The target is a proprotein convertase P-domain-containing protein from Virgisporangium, and the sequence shown may be a single domain of it. The binding site spans beta strands and neighbouring loops, mixing hydrophobic, polar and charged side chains.

Target sequence: ASKVTNAASGSPNKLVFTGNIKPTGTPAGTTVYIINPTVLPIADRATVESPITVANAAGNGSRTAQVKVSARHTDRGDLAVFLIAPDGTQYTLKTATSGDDVANLNAAYTVDLSGEVRAGTWKLRVQDQFAGDTGTLDTWNLTI

The binder is a 112-residue nanobody, numbered sequentially along its chain rather than by an antibody scheme.

Starting nanobody: EVQLVESGGGLVQAGGSLRLSCVASGIIDYEYYYAWYRQPPGNERDWVATIFGDVTYYADSVKGRFTVSRDNAKNTLYLQMNSLEPEDTATYYCWDGANFIWGQGTLVTVSS

Computed backbone of the complex, before any changes:
Amino acid sequence: ASKVTNAASGSPNKLVFTGNIKPTGTPAGTTVYIINPTVLPIADRATVESPITVANAAGNGSRTAQVKVSARHTDRGDLAVFLIAPDGTQYTLKTATSGDDVANLNAAYTVDLSGEVRAGTWKLRVQDQFAGDTGTLDTWNLTI
Amino acid sequence: EVQLVESGGGLVQAGGSLRLSCVASGIIDYEYYYAWYRQPPGNERDWVATIFGDVTYYADSVKGRFTVSRDNAKNTLYLQMNSLEPEDTATYYCWDGANFIWGQGTLVTVSS
Repeated sequence: ASKVTNAASGSPNKLVFTGNIKPTGTPAGTTVYIINPTVLPIADRATVESPITVANAAGNGSRTAQVKVSARHTDRGDLAVFLIAPDGTQYTLKTATSGDDVANLNAAYTVDLSGEVRAGTWKLRVQDQFAGDTGTLDTWNLTI
Repeated sequence: EVQLVESGGGLVQAGGSLRLSCVASGIIDYEYYYAWYRQPPGNERDWVATIFGDVTYYADSVKGRFTVSRDNAKNTLYLQMNSLEPEDTATYYCWDGANFIWGQGTLVTVSS
């Protein structure tokens, strides 16, 4: 069974928890689970980016990596969600959808990250693409 | 299906203490993130404390005053709040990071 280890902290913007990273590093092939619990406002028509730094982890991401996102918003369809790899590669997790007026986004996205070196700073980018409402990015986590 | 029910909120004088409970209807997963957040009236929800297994983390504003803990036999997460201040007035929410579930919240009012 995996065990919880100390979360890394020291991001200038965010407290980040590293659920199963050992202090001396995580070998290739061992899944890493990291959380950013910091609430960020999403202003109308704004883009926010929330970082997770994967430190001391060897190898590439998983073919079945997961990004879990919790955001409060009156219309979740206004939000587009992207994962930005350390090398700048963008992965689209959710496109904005006109007419999806369900409140709040709570979703898990599976993404093939096997082509990416996993160590480094990942960013969740959330864009409010339609006018009228605001929200918050409450938390997100990365399993890689 | 897991549900979270918070309880223990109420009116308390500044300097007082309260213990909040968050009872899960399913099994609490030791290997995942569980947390308390709070939303002051008219403000955004903000992080308070987190527990991963036996490791705990606190926002700077509550360090030394609040303690998060859990009782796996009862599927219950606790927040012990001591030395309460009027600025601690908020609705407190329990968060289950494994199942992506918020509780409904419990109101804490700290009077001066």

Every structure and outcome here is a computed prediction, with no affinity measurement behind it. Each mutant is made from the best design so far, the incumbent, and compared with it.

In the starting model, the nanobody's CDR1 and CDR2 loops lie against a hydrophobic patch around target Phe17, Tyr33 and Ile35. CDR3 reaches target Lys68, Ser70 and Asn106, while the framework meets target Pro37, Val39 and Arg72.

## Mutant 1: positions 33 and 52

Changing tyrosine 33 to phenylalanine in CDR1 and phenylalanine 52 to leucine in CDR2 is predicted to weaken binding. Both original rings rest on target Phe17, with binder Tyr33 also reaching Ile35, and Phe52 reaching target Val4 and Tyr33. The mutant has no reliable pose, and neither edit can be singled out.

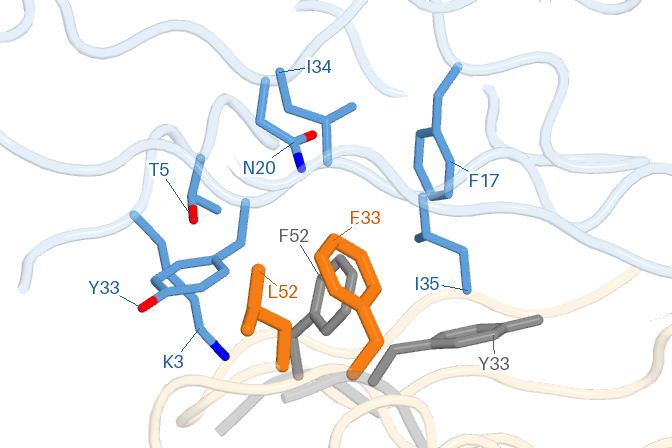
Tyrosine 33 to phenylalanine and phenylalanine 52 to leucine near target Phe17, Tyr33 and Ile35, with old side chains gray, new ones orange and target residues blue. Here and below, any dashes link polar atoms that lie close in one sampled model; a bond that most other predictions lack is treated as absent in the text.

## Mutant 2: position 100

Phenylalanine 100 to histidine, in CDR3, is predicted to weaken binding. The phenyl ring lies against target Lys68, Val69, Asn106 and Ala107, whereas the mutant cannot be placed with confidence. A smaller, more polar ring probably covers this surface less well.

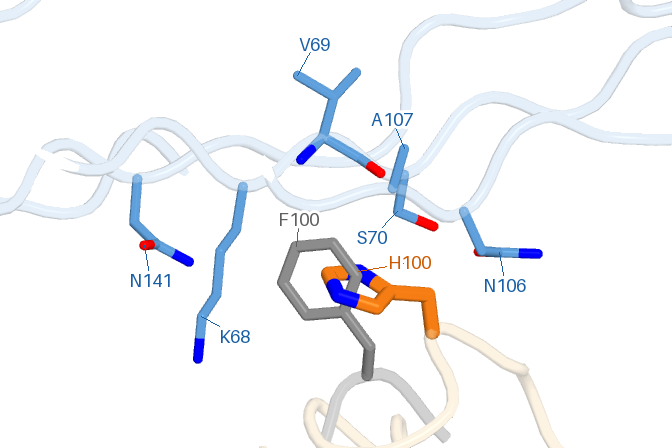
Phenylalanine 100 to histidine beside target Lys68, Val69, Asn106 and Ala107.

## Mutant 3: positions 30 and 31

Weaker binding is predicted for tyrosine 30 to isoleucine with glutamate 31 to leucine. Neither original CDR1 residue touches the target consistently, so the contacts do not explain why the mutant's placement becomes uncertain.

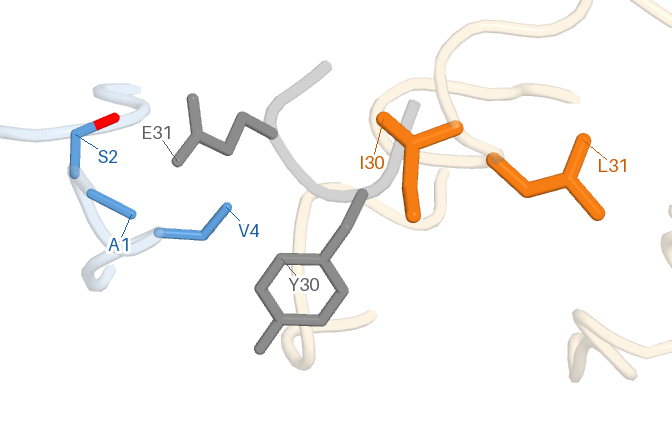
Tyrosine 30 to isoleucine and glutamate 31 to leucine, overlaid on the earlier pose near target Ala1, Ser2 and Val4.

## Mutant 4: positions 52 and 97

Phenylalanine 52 to leucine, now with glycine 97 to arginine in CDR3, is predicted to weaken binding. Gly97 only grazes target Tyr33, Lys68 and Asn141. Arginine could bring unwelcome positive charge near that lysine, but with the Phe52 ring also gone and no dependable pose, the cause stays open.

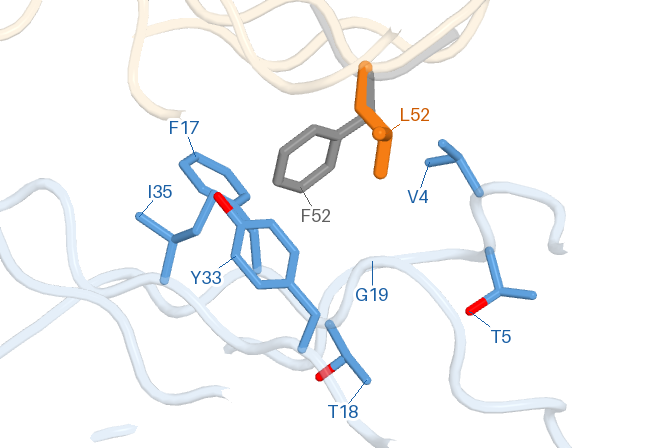
Phenylalanine 52 to leucine, overlaid on the earlier pose near target Val4, Phe17 and Tyr33.

## Mutant 5: position 52

On its own, phenylalanine 52 to proline is predicted to weaken binding. No convincing pose replaces the one in which the ring meets target Val4, Phe17 and Tyr33. Proline has little reach and restricts the backbone, and either property could matter.

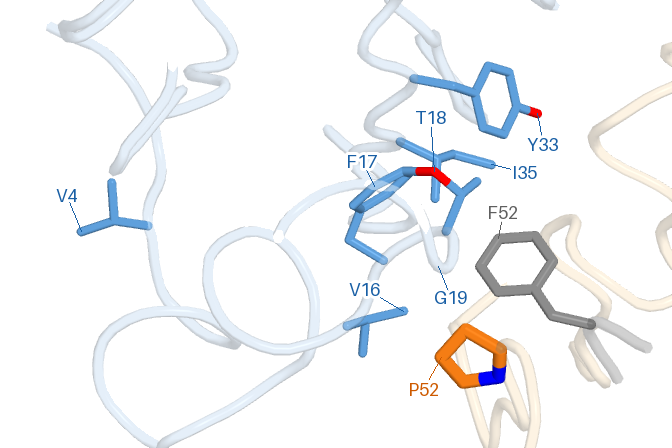
Phenylalanine 52 to proline near target Val4, Phe17 and Tyr33.

## Mutant 6: positions 33 and 53

Tyrosine 33 to isoleucine with glycine 53 to arginine gives weaker predicted binding. One edit removes the ring lying on target Phe17 and Ile35; the other adds bulk and charge at a CDR2 position with no lasting contact. The resulting pose is too uncertain to interpret.

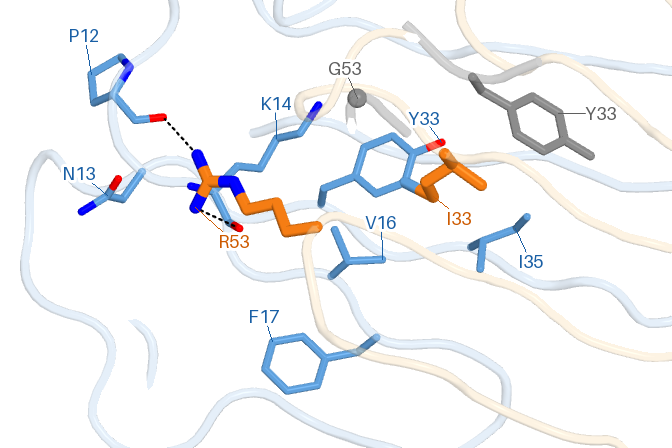
Tyrosine 33 to isoleucine and glycine 53 to arginine near target Lys14, Phe17 and Ile35.

## Mutant 7: positions 33 and 100

Binding is predicted to weaken with tyrosine 33 to arginine and phenylalanine 100 to leucine. The pair strips aromatic rings from both the target's Ile35 patch and its Lys68 region, and the mutant finds no settled position. Charge on the hydrophobic patch is a plausible cost, though it is not tested alone.

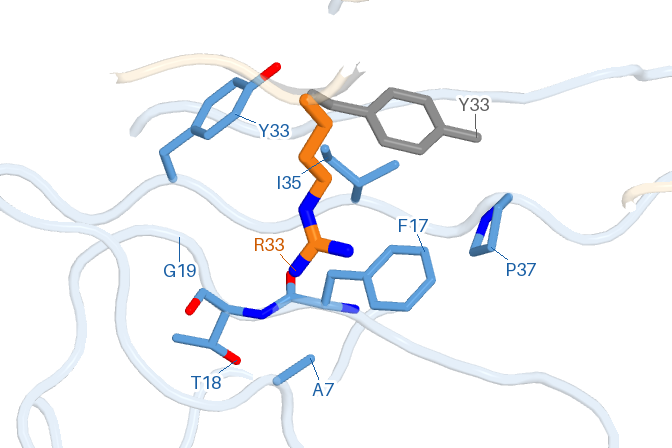
Tyrosine 33 to arginine, overlaid on the earlier pose near target Phe17, Tyr33 and Ile35.

## Mutant 8: positions 53 and 98

Glycine 53 to glutamine with alanine 98 to glutamate is predicted to strengthen binding. In CDR3, Ala98 offers target Lys68 a backbone hydrogen bond, whereas Glu98 forms a salt bridge with it. Gln53, like the glycine, makes no persistent contact.

The pose shifts: binder Trp47 trades target Leu15 for Val16, Tyr57 trades Phe17 for Thr18, and Thr50 leaves Phe17. Charge pairing is an attractive explanation, but the edits are not separated. Both pass into the new incumbent.

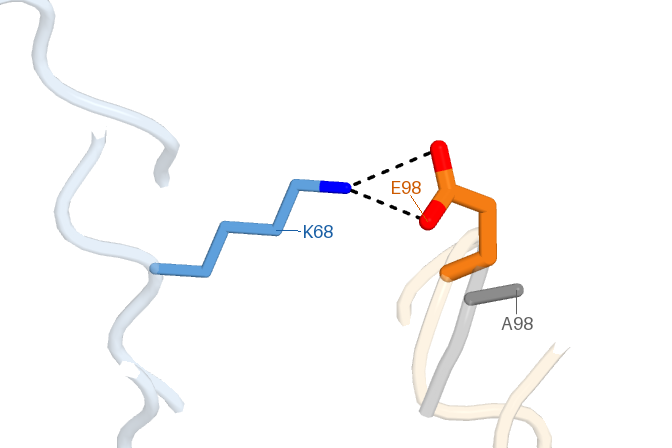
Alanine 98 to glutamate beside target Lys68.

## Mutant 9: positions 33 and 98

Tyrosine 33 to methionine with glutamate 98 to aspartate is predicted to weaken binding. The incumbent uses these positions to touch target Ile35 and pair with Lys68; the mutant yields no trustworthy pose. Aspartate keeps the charge but shortens the reach, and methionine gives up the ring, so either may contribute.

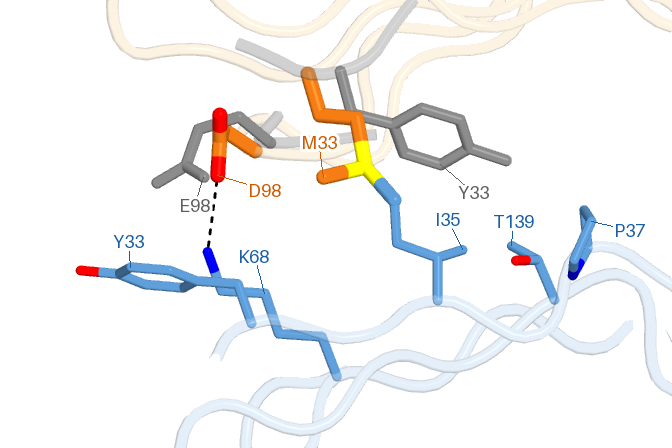
Tyrosine 33 to methionine and glutamate 98 to aspartate near target Ile35, Lys68 and Thr139.

## Mutant 10: position 33

Tyrosine 33 to phenylalanine alone is predicted to weaken binding. The new ring keeps target Ile35 and adds target Thr18, Gly19 and Tyr33, while binder Trp95 loses target Ser70. The hydroxyl therefore seems to matter, although it has no evident hydrogen bond in the incumbent. Touching more residues does not guarantee a better design.

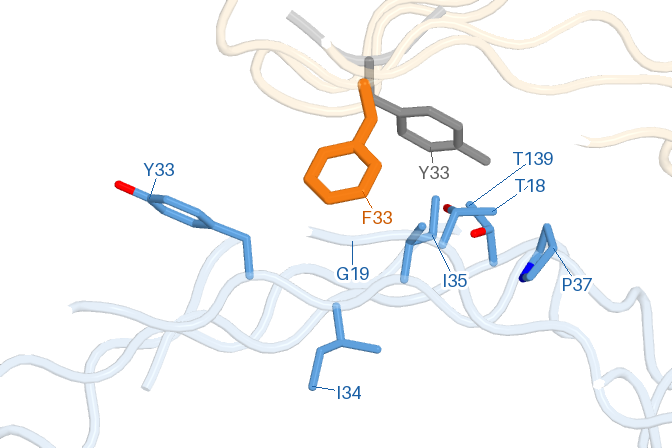
Tyrosine 33 to phenylalanine among target Thr18, Gly19, Tyr33 and Ile35.

## Mutant 11: position 97

Glycine 97 to aspartate is predicted to strengthen binding by a large margin. Where glycine merely brushes target Lys68, aspartate forms a salt bridge and a backbone hydrogen bond with it, and also hydrogen bonds to target Asn141. A short carboxylate appears well matched to these neighbouring hydrogen-bond donors.

As the pose shifts, binder Tyr33 gains a hydrogen bond to target Thr139, and Phe52 loses target Gly19. This mutant becomes the incumbent.

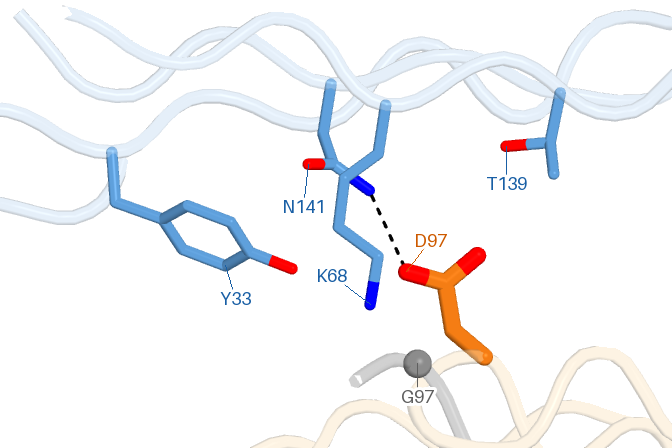
Glycine 97 to aspartate near target Lys68, Thr139 and Asn141.

## Mutant 12: positions 52 and 98

Much weaker binding is predicted for phenylalanine 52 to histidine with glutamate 98 to glutamine. The nanobody adopts a different pose, in which His52 lacks the old contact with target Tyr33 and Gln98 makes a neutral hydrogen bond to Lys68 in place of the salt bridge. Hydrophobic contact and charge pairing go together, so their costs cannot be separated.

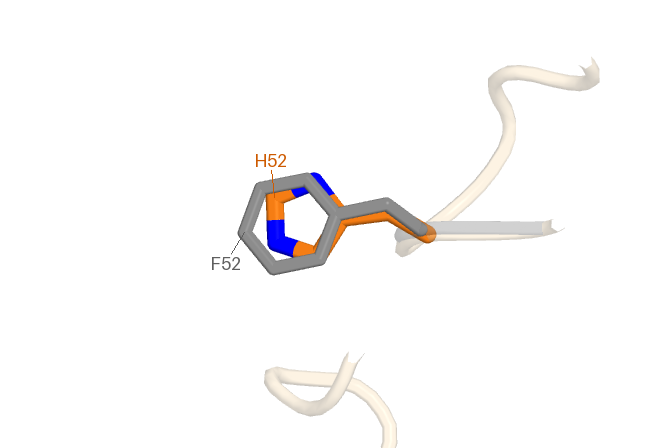
Phenylalanine 52 to histidine, with the old binder overlaid on the new pose and no target residue close enough to draw.

## Mutant 13: position 52

Phenylalanine 52 to isoleucine is predicted to strengthen binding. Isoleucine keeps the contact with target Tyr33 and adds Val16, suggesting that this spot suits a branched hydrophobic side chain and needs no ring. The earlier leucine mutants carry other edits and a different starting pose, so they offer no direct comparison. Ile52 joins the incumbent.

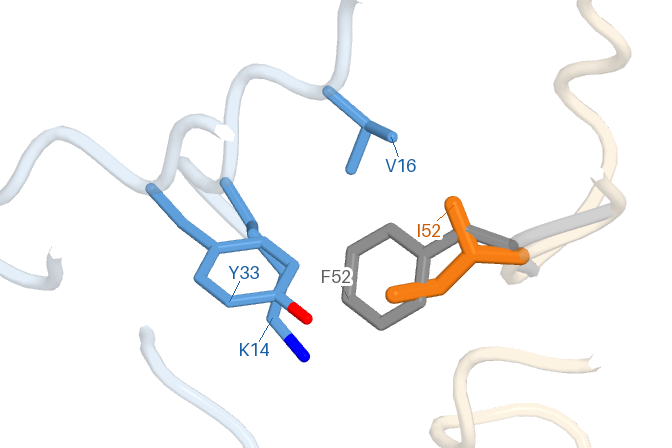
Phenylalanine 52 to isoleucine near target Lys14, Val16 and Tyr33.

## Mutant 14: positions 33 and 100

Together, tyrosine 33 to asparagine and phenylalanine 100 to leucine are predicted to weaken binding. Asn33 gives up target Ile35 and Thr139 and hydrogen bonds to target Tyr33 instead. Leu100 retains the phenylalanine's partners and adds target Ala108.

In the shifted pose, binder Tyr37 exchanges its hydrogen bond to the target Pro37 backbone for one to Thr139, while Asp97 and Trp102 gain bonds to target Tyr33 and Ser70, respectively. These new bonds apparently do not repay the losses.

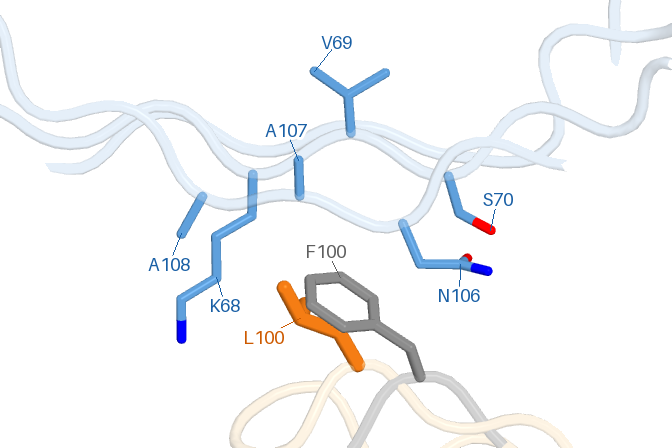
Phenylalanine 100 to leucine near target Lys68, Asn106, Ala107 and Ala108.

## Mutant 15: position 52

Isoleucine 52 to proline is predicted to weaken binding sharply. Proline holds neither target Val16 nor Tyr33. The pose shifts, and binder Tyr33 loses its hydrogen bond to Thr139, though it now touches target Tyr33 and Glu98 gains a backbone bond to Lys68. Both proline mutants suggest that position 52 needs hydrophobic reach or a less constrained backbone.

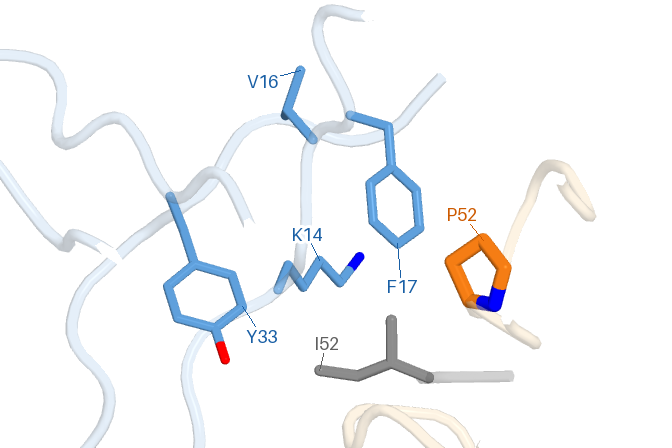
Isoleucine 52 to proline near target Val16, Phe17 and Tyr33.

## Mutant 16: position 31

Glutamate 31 to aspartate leaves predicted binding about the same. Glutamate scarcely reaches target Ala1 and aspartate has no regular partner, so shortening this peripheral side chain probably gives up little.

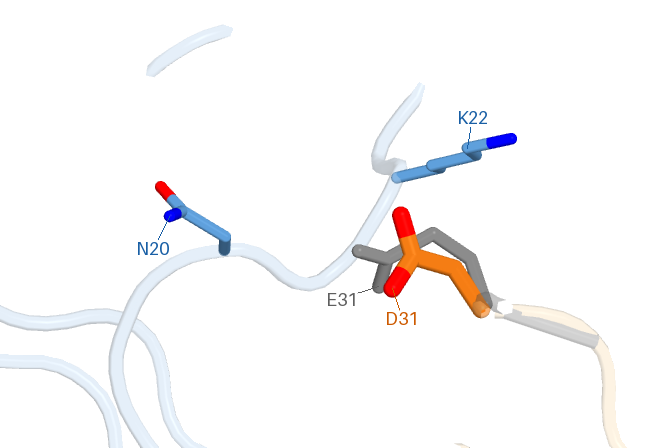
Glutamate 31 to aspartate near target Asn20 and Lys22, with the old binder overlaid on the new pose.

## Mutant 17: position 100

Predicted binding is essentially unchanged by phenylalanine 100 to tryptophan. With a shift in pose, the larger ring keeps target Lys68, Asn106 and Ala107 and extends to Ala108. The surface seems to accept extra bulk without rewarding it, and the incumbent keeps Phe100.

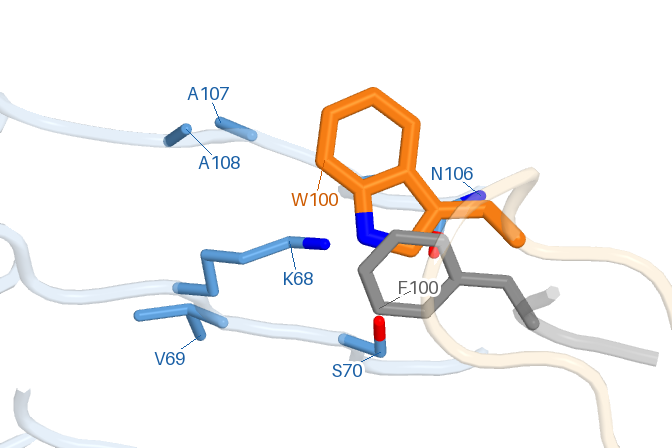
Phenylalanine 100 to tryptophan near target Lys68, Asn106, Ala107 and Ala108.

## Mutant 18: position 53

Glutamine 53 to leucine makes little difference to predicted binding. Unlike glutamine, leucine reaches target Lys3, and binder Ile52 and Val55 gain contact with Phe17, but Glu98 loses its salt bridge to Lys68. The gains and loss may cancel, and the incumbent stands.

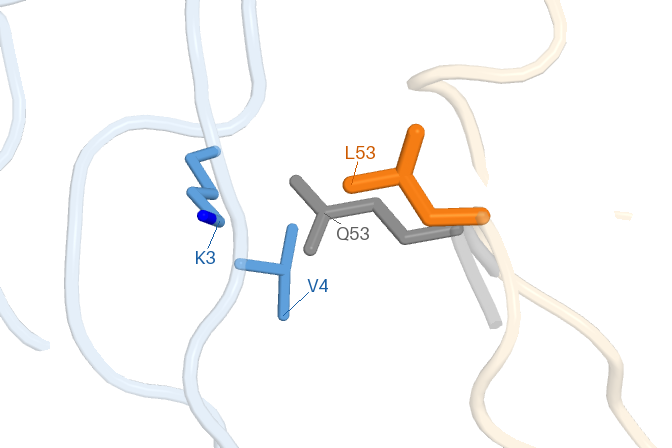
Glutamine 53 to leucine near target Lys3 and Val4, with the old binder overlaid on the new pose.

## What the target favors

The best design carries phenylalanine 52 to isoleucine, glycine 53 to glutamine, glycine 97 to aspartate and alanine 98 to glutamate. Its interface is modelled with confidence, and it is predicted to bind far more strongly than the starting nanobody.

Final nanobody: EVQLVESGGGLVQAGGSLRLSCVASGIIDYEYYYAWYRQPPGNERDWVATIIQDVTYYADSVKGRFTVSRDNAKNTLYLQMNSLEPEDTATYYCWDDENFIWGQGTLVTVSS

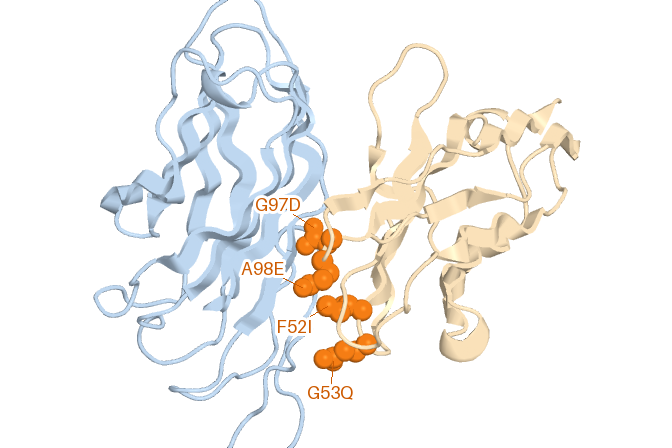
The final complex, with the target pale blue, the binder pale orange and side chains that differ from the start shown as orange spheres.

The predictions favor acidic CDR3 residues facing target Lys68. In the final model, Glu98 supplies the salt bridge, while Asp97 hydrogen bonds to Lys68 through its backbone and also to Asn141. Around them, the models favor isoleucine at binder position 52 against target Val16 and Tyr33, tyrosine at 33 against Ile35 and Thr139, and phenylalanine or tryptophan at 100 over Lys68, Asn106 and Ala107.

Binder Tyr37, Trp47, Thr50, Trp95 and Trp102 also support the interface, and Arg45 touches target Arg72 despite their like charges, but none of these is varied. Positions 31 and 53 tolerate the substitutions tried there singly. The predictions argue against proline at 52, histidine at 100 and replacing binder Tyr33, even with phenylalanine. Less certainly, since those edits come paired with others, they discourage arginine at 97 and shortening or neutralising Glu98.